# Side-chain replacements in an antibody Fv against an Umbelopsis WWE domain-containing protein

Target sequence: MANTRWVYASGSHWVNFDRSTSQAIEKLFYVGAAGWVHVRAFGGQVYVNAPACYVCASNGYRFTIARIIE

Starting Fv sequence: VH: QVQLQESGPGLVKPSQTLSLTCSFSGFSFSTFDVEIGWIRQPSGKGLEWLAHINFYDGKIYNPSLKSRLTISKDTSKNQVSLKITSVTAADTAVYFCARGFLPKIIIYDWGQGTLVTVSS VL: DIQMTQSTSSLSASVGDRVTITCRASQDIFRILSWYQQKPGKAVKLLIYYAGILKSGVPSRFSGSGSGTDYTLTISSLQQEDFATYFCLQSESYPLTFGQGTKLEIK

Modelled complex:
Amino acid sequence: MANTRWVYASGSHWVNFDRSTSQAIEKLFYVGAAGWVHVRAFGGQVYVNAPACYVCASNGYRFTIARIIE
Amino acid sequence: QVQLQESGPGLVKPSQTLSLTCSFSGFSFSTFDVEIGWIRQPSGKGLEWLAHINFYDGKIYNPSLKSRLTISKDTSKNQVSLKITSVTAADTAVYFCARGFLPKIIIYDWGQGTLVTVSS
Amino acid sequence: DIQMTQSTSSLSASVGDRVTITCRASQDIFRILSWYQQKPGKAVKLLIYYAGILKSGVPSRFSGSGSGTDYTLTISSLQQEDFATYFCLQSESYPLTFGQGTKLEIK
């Protein structure tokens, strides 16, 4: 089984989510669910749609996310 | 090591059905995030995506060829197959199978390709 | 369908050169773009995915950048083994579509 981690777009760069957030996103992705995840870097809850490669912050901004296979 | 190996007939006559098999090793088609697909390349031309099949037997076809394509898997044999019906000279190409990862199908691992020639 | 255009079909360069290959999408693909290397008689290799993430084992002289519709692959110091055809792939939406390829040749 490959090691994986999740990142989000900050401009033209990818930034790692913290470990607990990345694990929460992976759990949602594994079960095919979307849902709210607390993300310290975003200051609160964000809506995660991992199959579609995005998260939405509470202010409505969408960020692309990506799954890195290591 | 991950390996994918295409096998096919080499030569097919026009109007016949082209059958291709992808045999793979170094991973199993048992994880939710893996898909296996087919891409082709006519001589001296660009690459064309044909189809992918996922762990849950979900199938996606290139709409330009959808009526002629059938993709299937045999998980117990670590094989994925592609059939193309009613072939013409335009179907002459090198055919690749490939492993991809979700989300948004990132194609990671390619086979070496197998040449199929459609000729009378 | 999303069209991917590599405006340059071939480039000539020397070992040690910095090379940039471009790829343009007909609409925003949200950085869901991969770069591949193809050599005759060899399996196609993934170099870069999500526009800028280097696949494990790929030399660090390869890098990718871009967003929106405009994407680039850069080789910072060209090596003998880098002479090949390079193409991009968008996988934001179906059908998956490739650029036409850019052949990198010895000057």
């Amino acid at each position: 089984m490959a090691n994986t981690r999740w990142v989000y777009a900050s401009g033209s760069h990818w930034v790692n989510f913290d470990r607990s957030t990345s694990q929460a996103i992976e759990k949602l992705f594994y079960v095919g669910a979307a849902g709210w995840v607390h993300v310290r870097a975003f200051g609160g809850q964000v809506y995660v749609n991992a199959p579609a490669c995005y998260v939405c912050a509470s202010n409505g901004y969408r960020f692309t996310i990506a799954r890195i296979i290591e | 090591q991950v390996q994918l190996q295409e096998s096919g007939p080499g030569l097919v006559k026009p109007s016949q059905t082209l059958s291709l098999t992808c045999s793979f090793s170094g991973f199993s088609f048992s994880t939710f995030d893996v898909e296996i697909g087919w891409i082709r390349q006519p001589s001296g031309k660009g690459l064309e995506w044909l189809a992918h099949i996922n762990f849950y037997d979900g199938k996606i076809y290139n709409p330009s060829l959808k009526s002629r394509l059938t993709i299937s898997k045999d998980t117990s044999k670590n094989q994925v197959s592609l059939k193309i019906t009613s072939v013409t000279a335009a179907d002459t190409a090198v055919y690749f199978c490939a492993r991809g990862f979700l989300p948004k199908i990132i194609i990671y691992d390619w086979g070496q390709g197998t040449l199929v020639t459609v000729s009378s | 369908d999303i069209q991917m255009t590599q405006s340059t079909s071939s480039l000539s360069a020397s070992v040690g050169d910095r090379v940039t290959i471009t790829c343009r999408a007909s609409q925003d693909i949200f950085r869901i773009l991969s770069w591949y290397q193809q050599k005759p008689g060899k399996a196609v290799k993934l170099l870069i995915y999500y526009a800028g993430i280097l696949k494990s084992g790929v030399p660090s002289r390869f890098s990718g950048s871009g967003s929106g519709t405009d994407y680039t692959l850069t080789i910072s110091s060209l090596q003998q083994e880098d002479f090949a055809t390079y193409f991009c792939l968008q996988s934001e939406s179906y059908p998956l579509t490739f650029g036409q390829g850019t052949k990198l040749e010895i000057k």

The target was a WWE domain-containing protein from Umbelopsis, possibly a single domain of it. The starting Fv covered strand residues W6, W14, C53 and A66 to I69, helical residues F29, Y30, P51 and A52, and loop residue S12.

Antibody residues carry HC (heavy chain) or LC (light chain) and are numbered sequentially along each chain; unprefixed residues belong to the target. All structures and binding outcomes were computed, not measured. Each candidate was compared with the parent sequence, the best design up to that point.

## Candidate 1: HC L102W and HC K104Y

In CDR-H3, HC L102 made a backbone hydrogen bond to R67, and HC K104 lay against A52 and C53. Grafting tryptophan and tyrosine onto these positions greatly loosened the predicted grip on the target. No reliable pose emerged. The rings may have crowded the loop, though neither was tested alone.

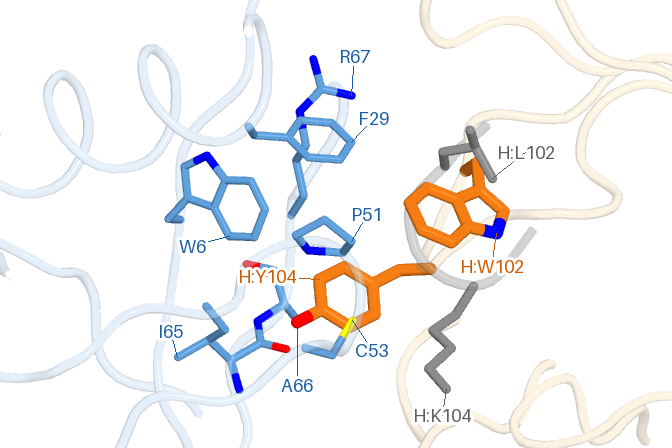
HC L102W and HC K104Y overlaid on the parent pose near F29, C53 and R67, with old side chains gray, new ones orange and target residues blue. Throughout, dashed lines are the polar contacts of just the one model drawn; a bond that most other predictions lack is treated as absent in the text.

## Candidate 2: HC D33E and HC Y108I

HC D33 in CDR-H1 formed a salt bridge with R67, while HC Y108 in CDR-H3 touched I69. The double variant was predicted to bind about as well as the parent sequence, which stayed.

HC E33 gave up R67 for F29, and HC I108 still reached I69. HC L102 lost its bond to R67, while CDR-L1 gained hydrogen bonds to G11 and T64. These and other shifts may have offset one another.

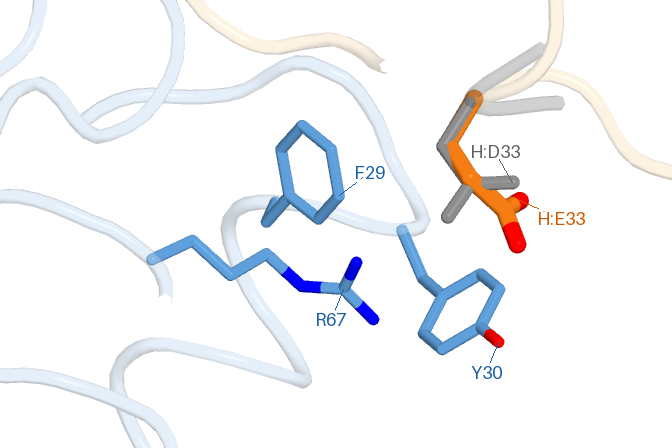
HC D33E with F29, Y30 and R67.

## Candidate 3: HC K104Y and LC I53F

HC K104 contacted A52 and C53, and LC I53 in CDR-L2 rested on W14 and I68. Model output for the aromatic pair indicated severely impaired binding, without a dependable pose. HC K104Y had now featured in both large setbacks, but LC I53F could also have contributed.

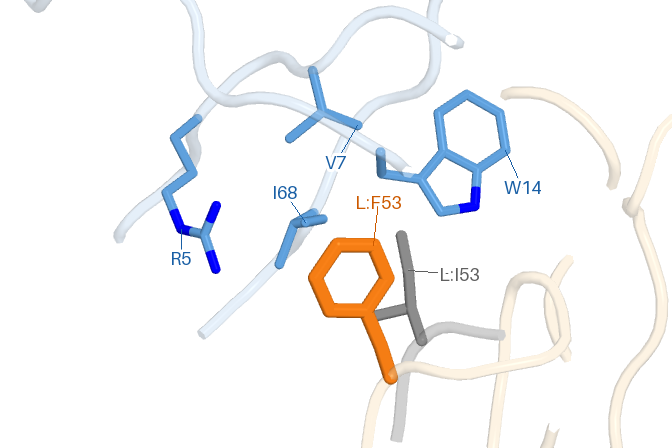
LC I53F with W14 and I68.

## Candidate 4: HC F101S and LC R31D

HC F101 in CDR-H3 covered I69. LC R31 in CDR-L1 touched S12 and W14 and hydrogen-bonded to the S12 backbone. The replacements probably left the Fv binding far less tightly, according to the prediction. Its placement was uncertain. Either the lost hydrophobic cover or the charge reversal could have been responsible.

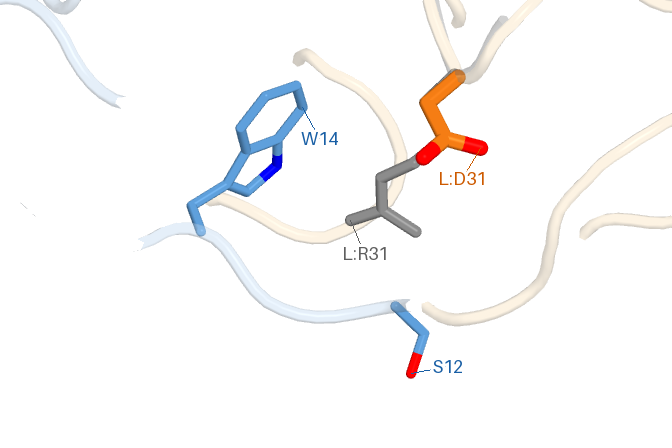
LC R31D overlaid on the parent pose beside S12 and W14.

## Candidate 5: HC Y108R and LC I53V

HC Y108 leaned on I69, and LC I53 on W14 and I68. Predicted engagement of the target by this variant waned sharply, and no trustworthy pose was found. Valine, a carbon shorter than isoleucine, may have underfilled the hydrophobic patch, but its effect was not separated from the arginine's.

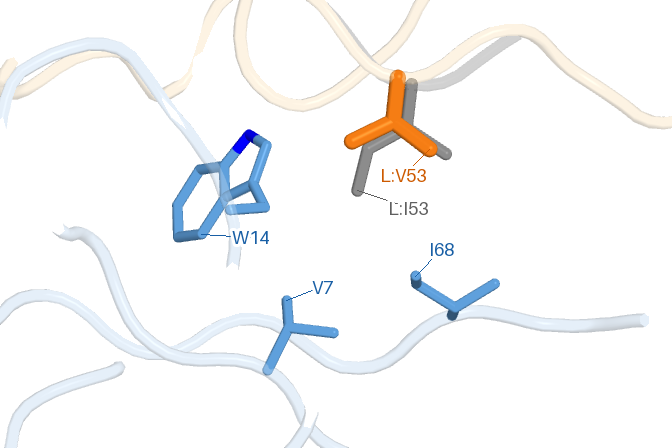
LC I53V overlaid on the parent pose near V7, W14 and I68.

## Candidate 6: HC Y108I and LC I53N

The same positions, facing I69 and the W14/I68 patch, received isoleucine and asparagine. Introducing them greatly weakened the modelled hold and left the pose unresolved. Since HC Y108I had been tolerated in candidate 2, suspicion fell on LC N53, a polar amide at a nonpolar contact.

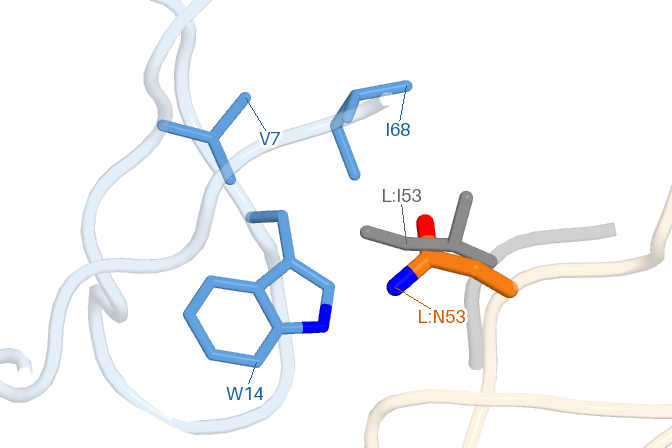
LC I53N with V7, W14 and I68.

## Candidate 7: HC L102F and LC F30Y

HC L102 bonded to R67 through the backbone, while LC F30 in CDR-L1 only grazed T64. This variant was expected to be much less able to bind, and it had no credible pose. Phenylalanine could still offer the backbone bond, so its bulk, or the added hydroxyl of LC Y30, may have interfered.

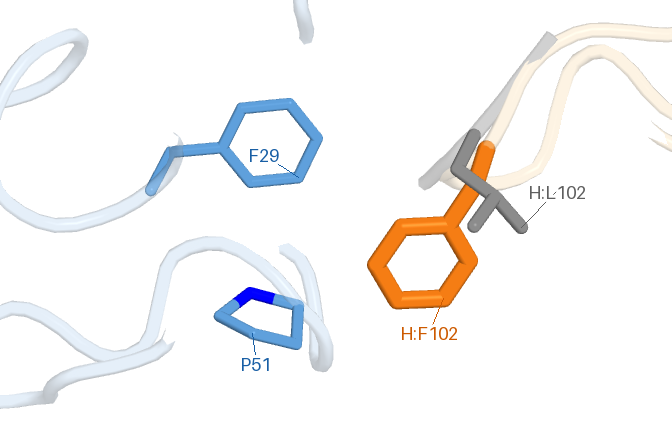
HC L102F with F29 and P51.

## Candidate 8: HC Y108W and LC Y49F

HC Y108 met I69. The framework residue LC Y49 lay against I68 and hydrogen-bonded to the I69 backbone. The model indicated impaired binding, with no firm pose. Removing the LC Y49 hydroxyl presumably removed that bond, although the larger HC W108 was an equally untested explanation.

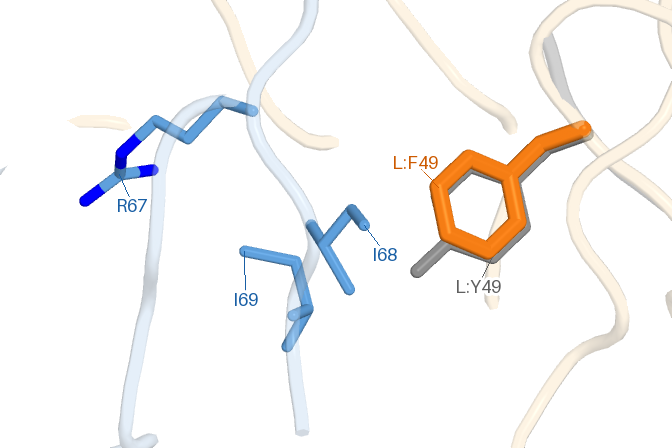
LC Y49F overlaid on the parent pose beside R67, I68 and I69.

## Candidate 9: LC R31S

LC R31 touched W14 and both contacted and hydrogen-bonded to S12. Serine here probably left the Fv binding about as tightly in the model, and the parent sequence was retained. LC S31 made no lasting target contact, suggesting that the arginine had contributed little. Losing it was therefore unlikely to explain candidate 4 by itself.

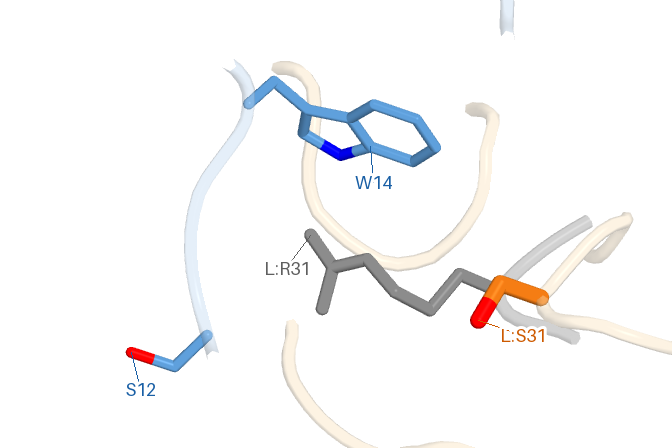
LC R31S with S12 and W14.

## Candidate 10: HC L102F and LC I53F

Phenylalanine replaced both HC L102, the backbone partner of R67, and LC I53, the neighbor of W14 and I68. Computed engagement fell steeply, and the Fv could not be placed with confidence. Both replacements had fared badly in other pairings, which suggested limited room for rings without identifying the culprit.

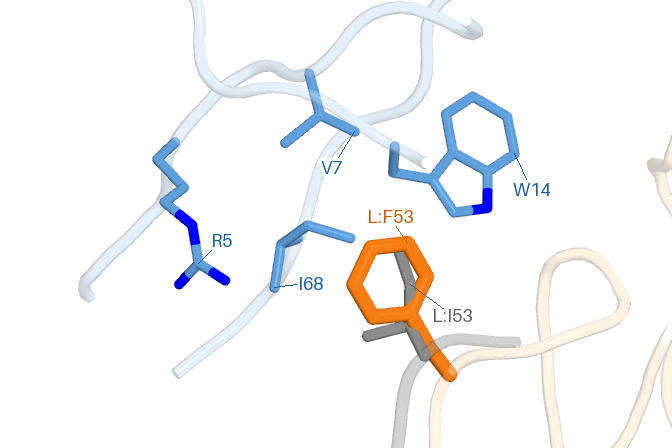
LC I53F with V7, W14 and I68.

## Candidate 11: LC R31Y

Tyrosine replaced LC R31 at its contact with S12 and W14. Grafting it on improved the predicted grip, and this candidate became the parent sequence.

LC Y31 packed against A9, W14 and T64 and hydrogen-bonded to the G11 backbone, while HC L102 picked up F29. A rigid ring with a polar tip probably exploited a surface that flexible arginine used poorly and serine could not reach.

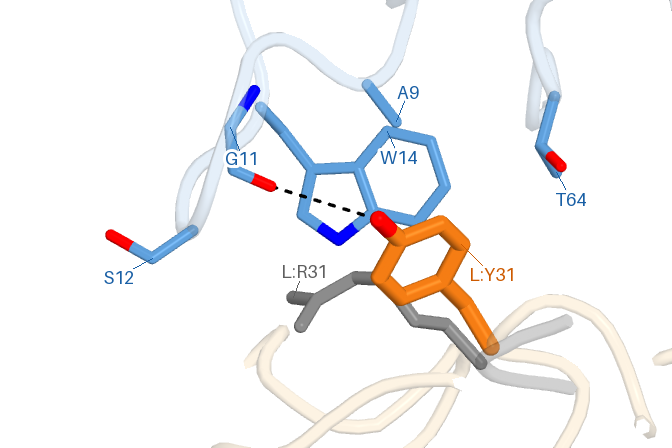
LC R31Y with A9, G11, S12, W14 and T64.

## Candidate 12: HC D33A

Alanine replaced HC D33, the salt-bridge partner of R67. The variant was predicted to be about as able to bind and was not carried forward. HC A33 touched F29, HC L102 lost F29, and LC Y49 gained contact with I68. As in candidate 2, the salt bridge appeared dispensable, perhaps because pairing the charges barely repaid their desolvation.

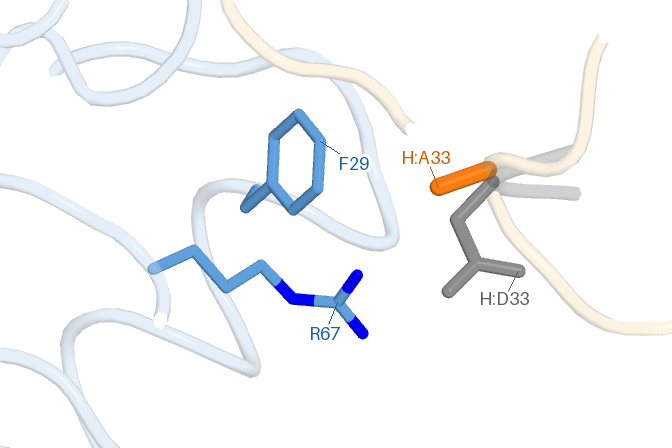
HC D33A with F29 and R67.

## Candidate 13: HC I105L

In the parent sequence, HC I105 of CDR-H3 packed against I69. Model output for leucine showed essentially unaltered binding, so isoleucine stayed. HC L105 had no persistent target contact, while LC Y50 gained one with C53. Position 105 seemed to add little directly.

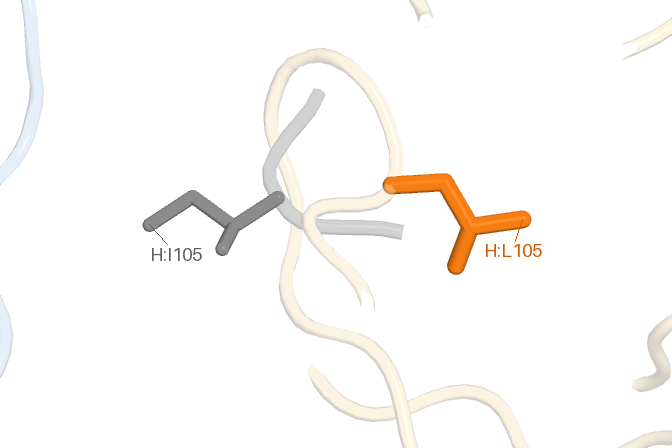
HC I105L, with the parent Fv overlaid on the new pose.

## Candidate 14: HC I105V and LC I32F

HC I105 touched I69, and LC I32 in CDR-L1 touched C53. Together the replacements probably tightened binding, by the model's estimate, and both entered the parent sequence.

LC F32 kept C53 and extended to T64, whereas HC V105 made no steady contact. LC Y49 gained packing on I69 and LC Y50 on I68, while HC P103 lost P51 and HC K104 lost A52. Broader coverage by the phenyl ring was a plausible cause, but it was not isolated.

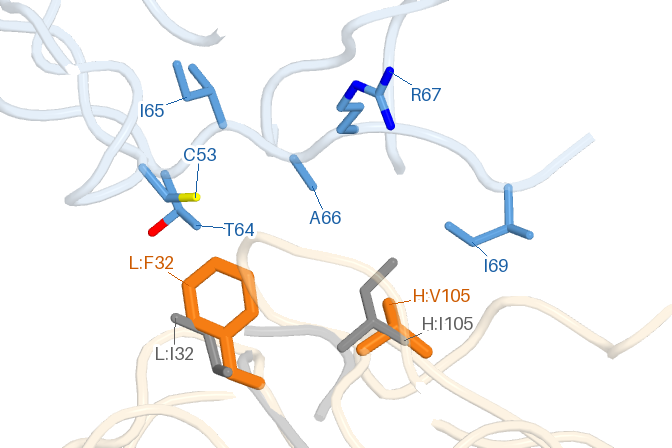
LC I32F and HC I105V near C53, T64 and I69.

## Candidate 15: HC Y108R and LC G52L

HC Y108 lay against I69, while LC G52 in CDR-L2 had no stable target contact. Predicted engagement intensified, and both replacements were carried forward.

LC L52 packed against H13 and W14, and HC R108 only brushed I69. HC L102 traded F29 for its R67 backbone bond, HC K104 regained A52, and LC Y49 lost I69. Leucine may have added hydrophobic contact where glycine offered none, although the pair was not separated. The tolerance of HC R108 here also pointed toward LC I53V as the problem in candidate 5.

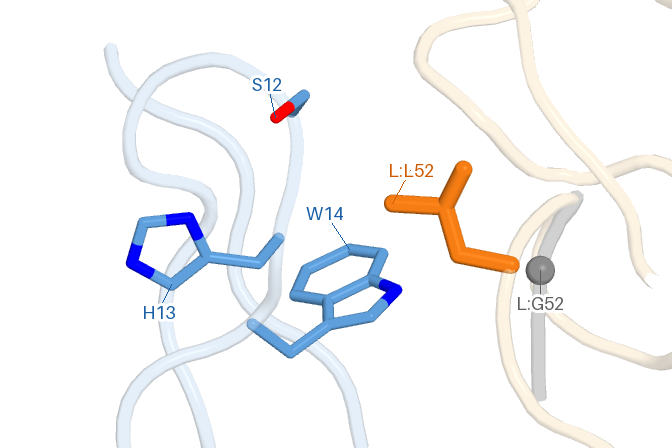
LC G52L with S12, H13 and W14.

## Candidate 16: HC K104W and LC I53S

HC K104 contacted A52 and C53, and LC I53 contacted W14 and I68. Placing tryptophan and serine there greatly loosened the computed grip and gave no convincing pose. Crowding at HC 104, lost hydrophobic packing at LC 53, or both could have accounted for it.

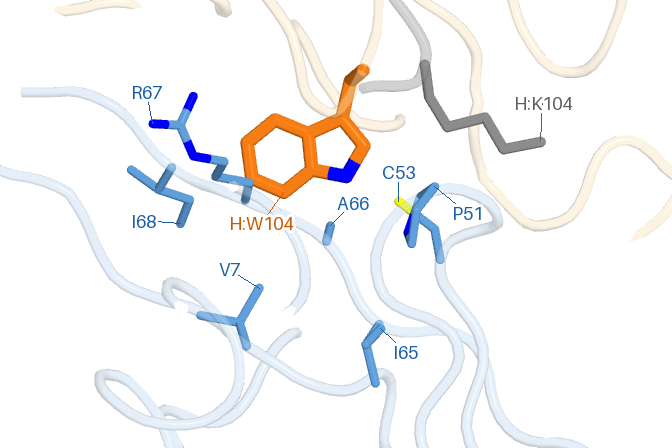
HC K104W overlaid on the parent pose near P51, C53 and R67.

## Candidate 17: HC P103T

HC P103 in CDR-H3 sat among W6, F29, C53 and R67. The threonine variant was predicted to be less able to bind and was set aside. HC T103 kept those neighbors and only the contact of HC K104 with A52 disappeared, so contacts explained little. Proline may have held the loop in a favorable shape.

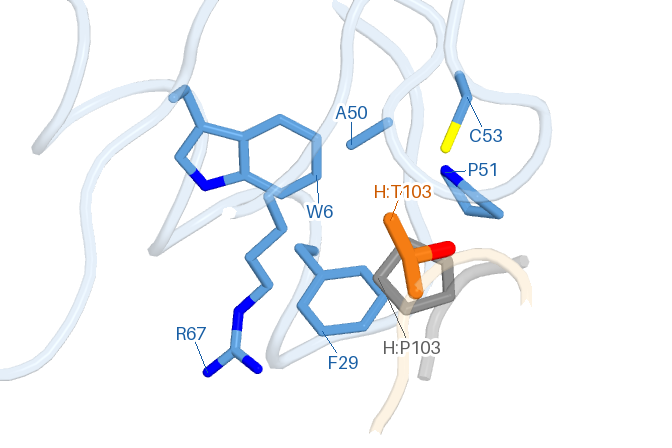
HC P103T with W6, F29, C53 and R67.

## What the predictions favored

Candidate 15 was the best design overall, carrying HC I105V, HC Y108R, LC R31Y, LC I32F and LC G52L. Its interface was modelled with confidence, and its predicted binding was far better than that of the starting Fv.

Final Fv sequence: VH: QVQLQESGPGLVKPSQTLSLTCSFSGFSFSTFDVEIGWIRQPSGKGLEWLAHINFYDGKIYNPSLKSRLTISKDTSKNQVSLKITSVTAADTAVYFCARGFLPKVIIRDWGQGTLVTVSS VL: DIQMTQSTSSLSASVGDRVTITCRASQDIFYFLSWYQQKPGKAVKLLIYYALILKSGVPSRFSGSGSGTDYTLTISSLQQEDFATYFCLQSESYPLTFGQGTKLEIK

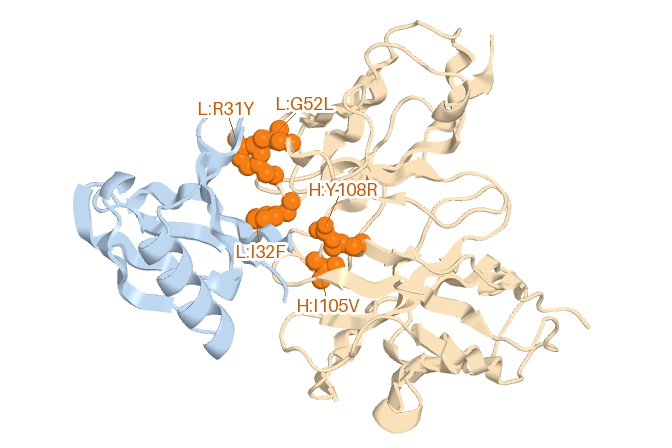
The final complex, with the target pale blue, the Fv pale orange and side chains differing from the start as orange spheres.

The predictions favored broad aromatic and aliphatic coverage of the target's strands, especially W14. This came from tyrosine at LC 31, the only gain isolated to one replacement, together with LC Y50, LC L52 and LC I53. LC F32 covered C53 and T64.

On the heavy chain, the favored design kept proline at HC 103 against W6, F29, C53 and R67, with phenylalanines at HC 32 (on F29 and Y30) and HC 101 (on I69). HC L102 and LC Y50 supplied backbone-mediated hydrogen bonds to R67. The HC D33 salt bridge appeared optional, and HC 105 and HC 108 tolerated some variation.

The predictions disfavored threonine at HC 103, aromatic rings at HC 102 or HC 104, and every replacement tried at LC I53. Apart from the threonine, these warnings rested on paired replacements and remained inferences.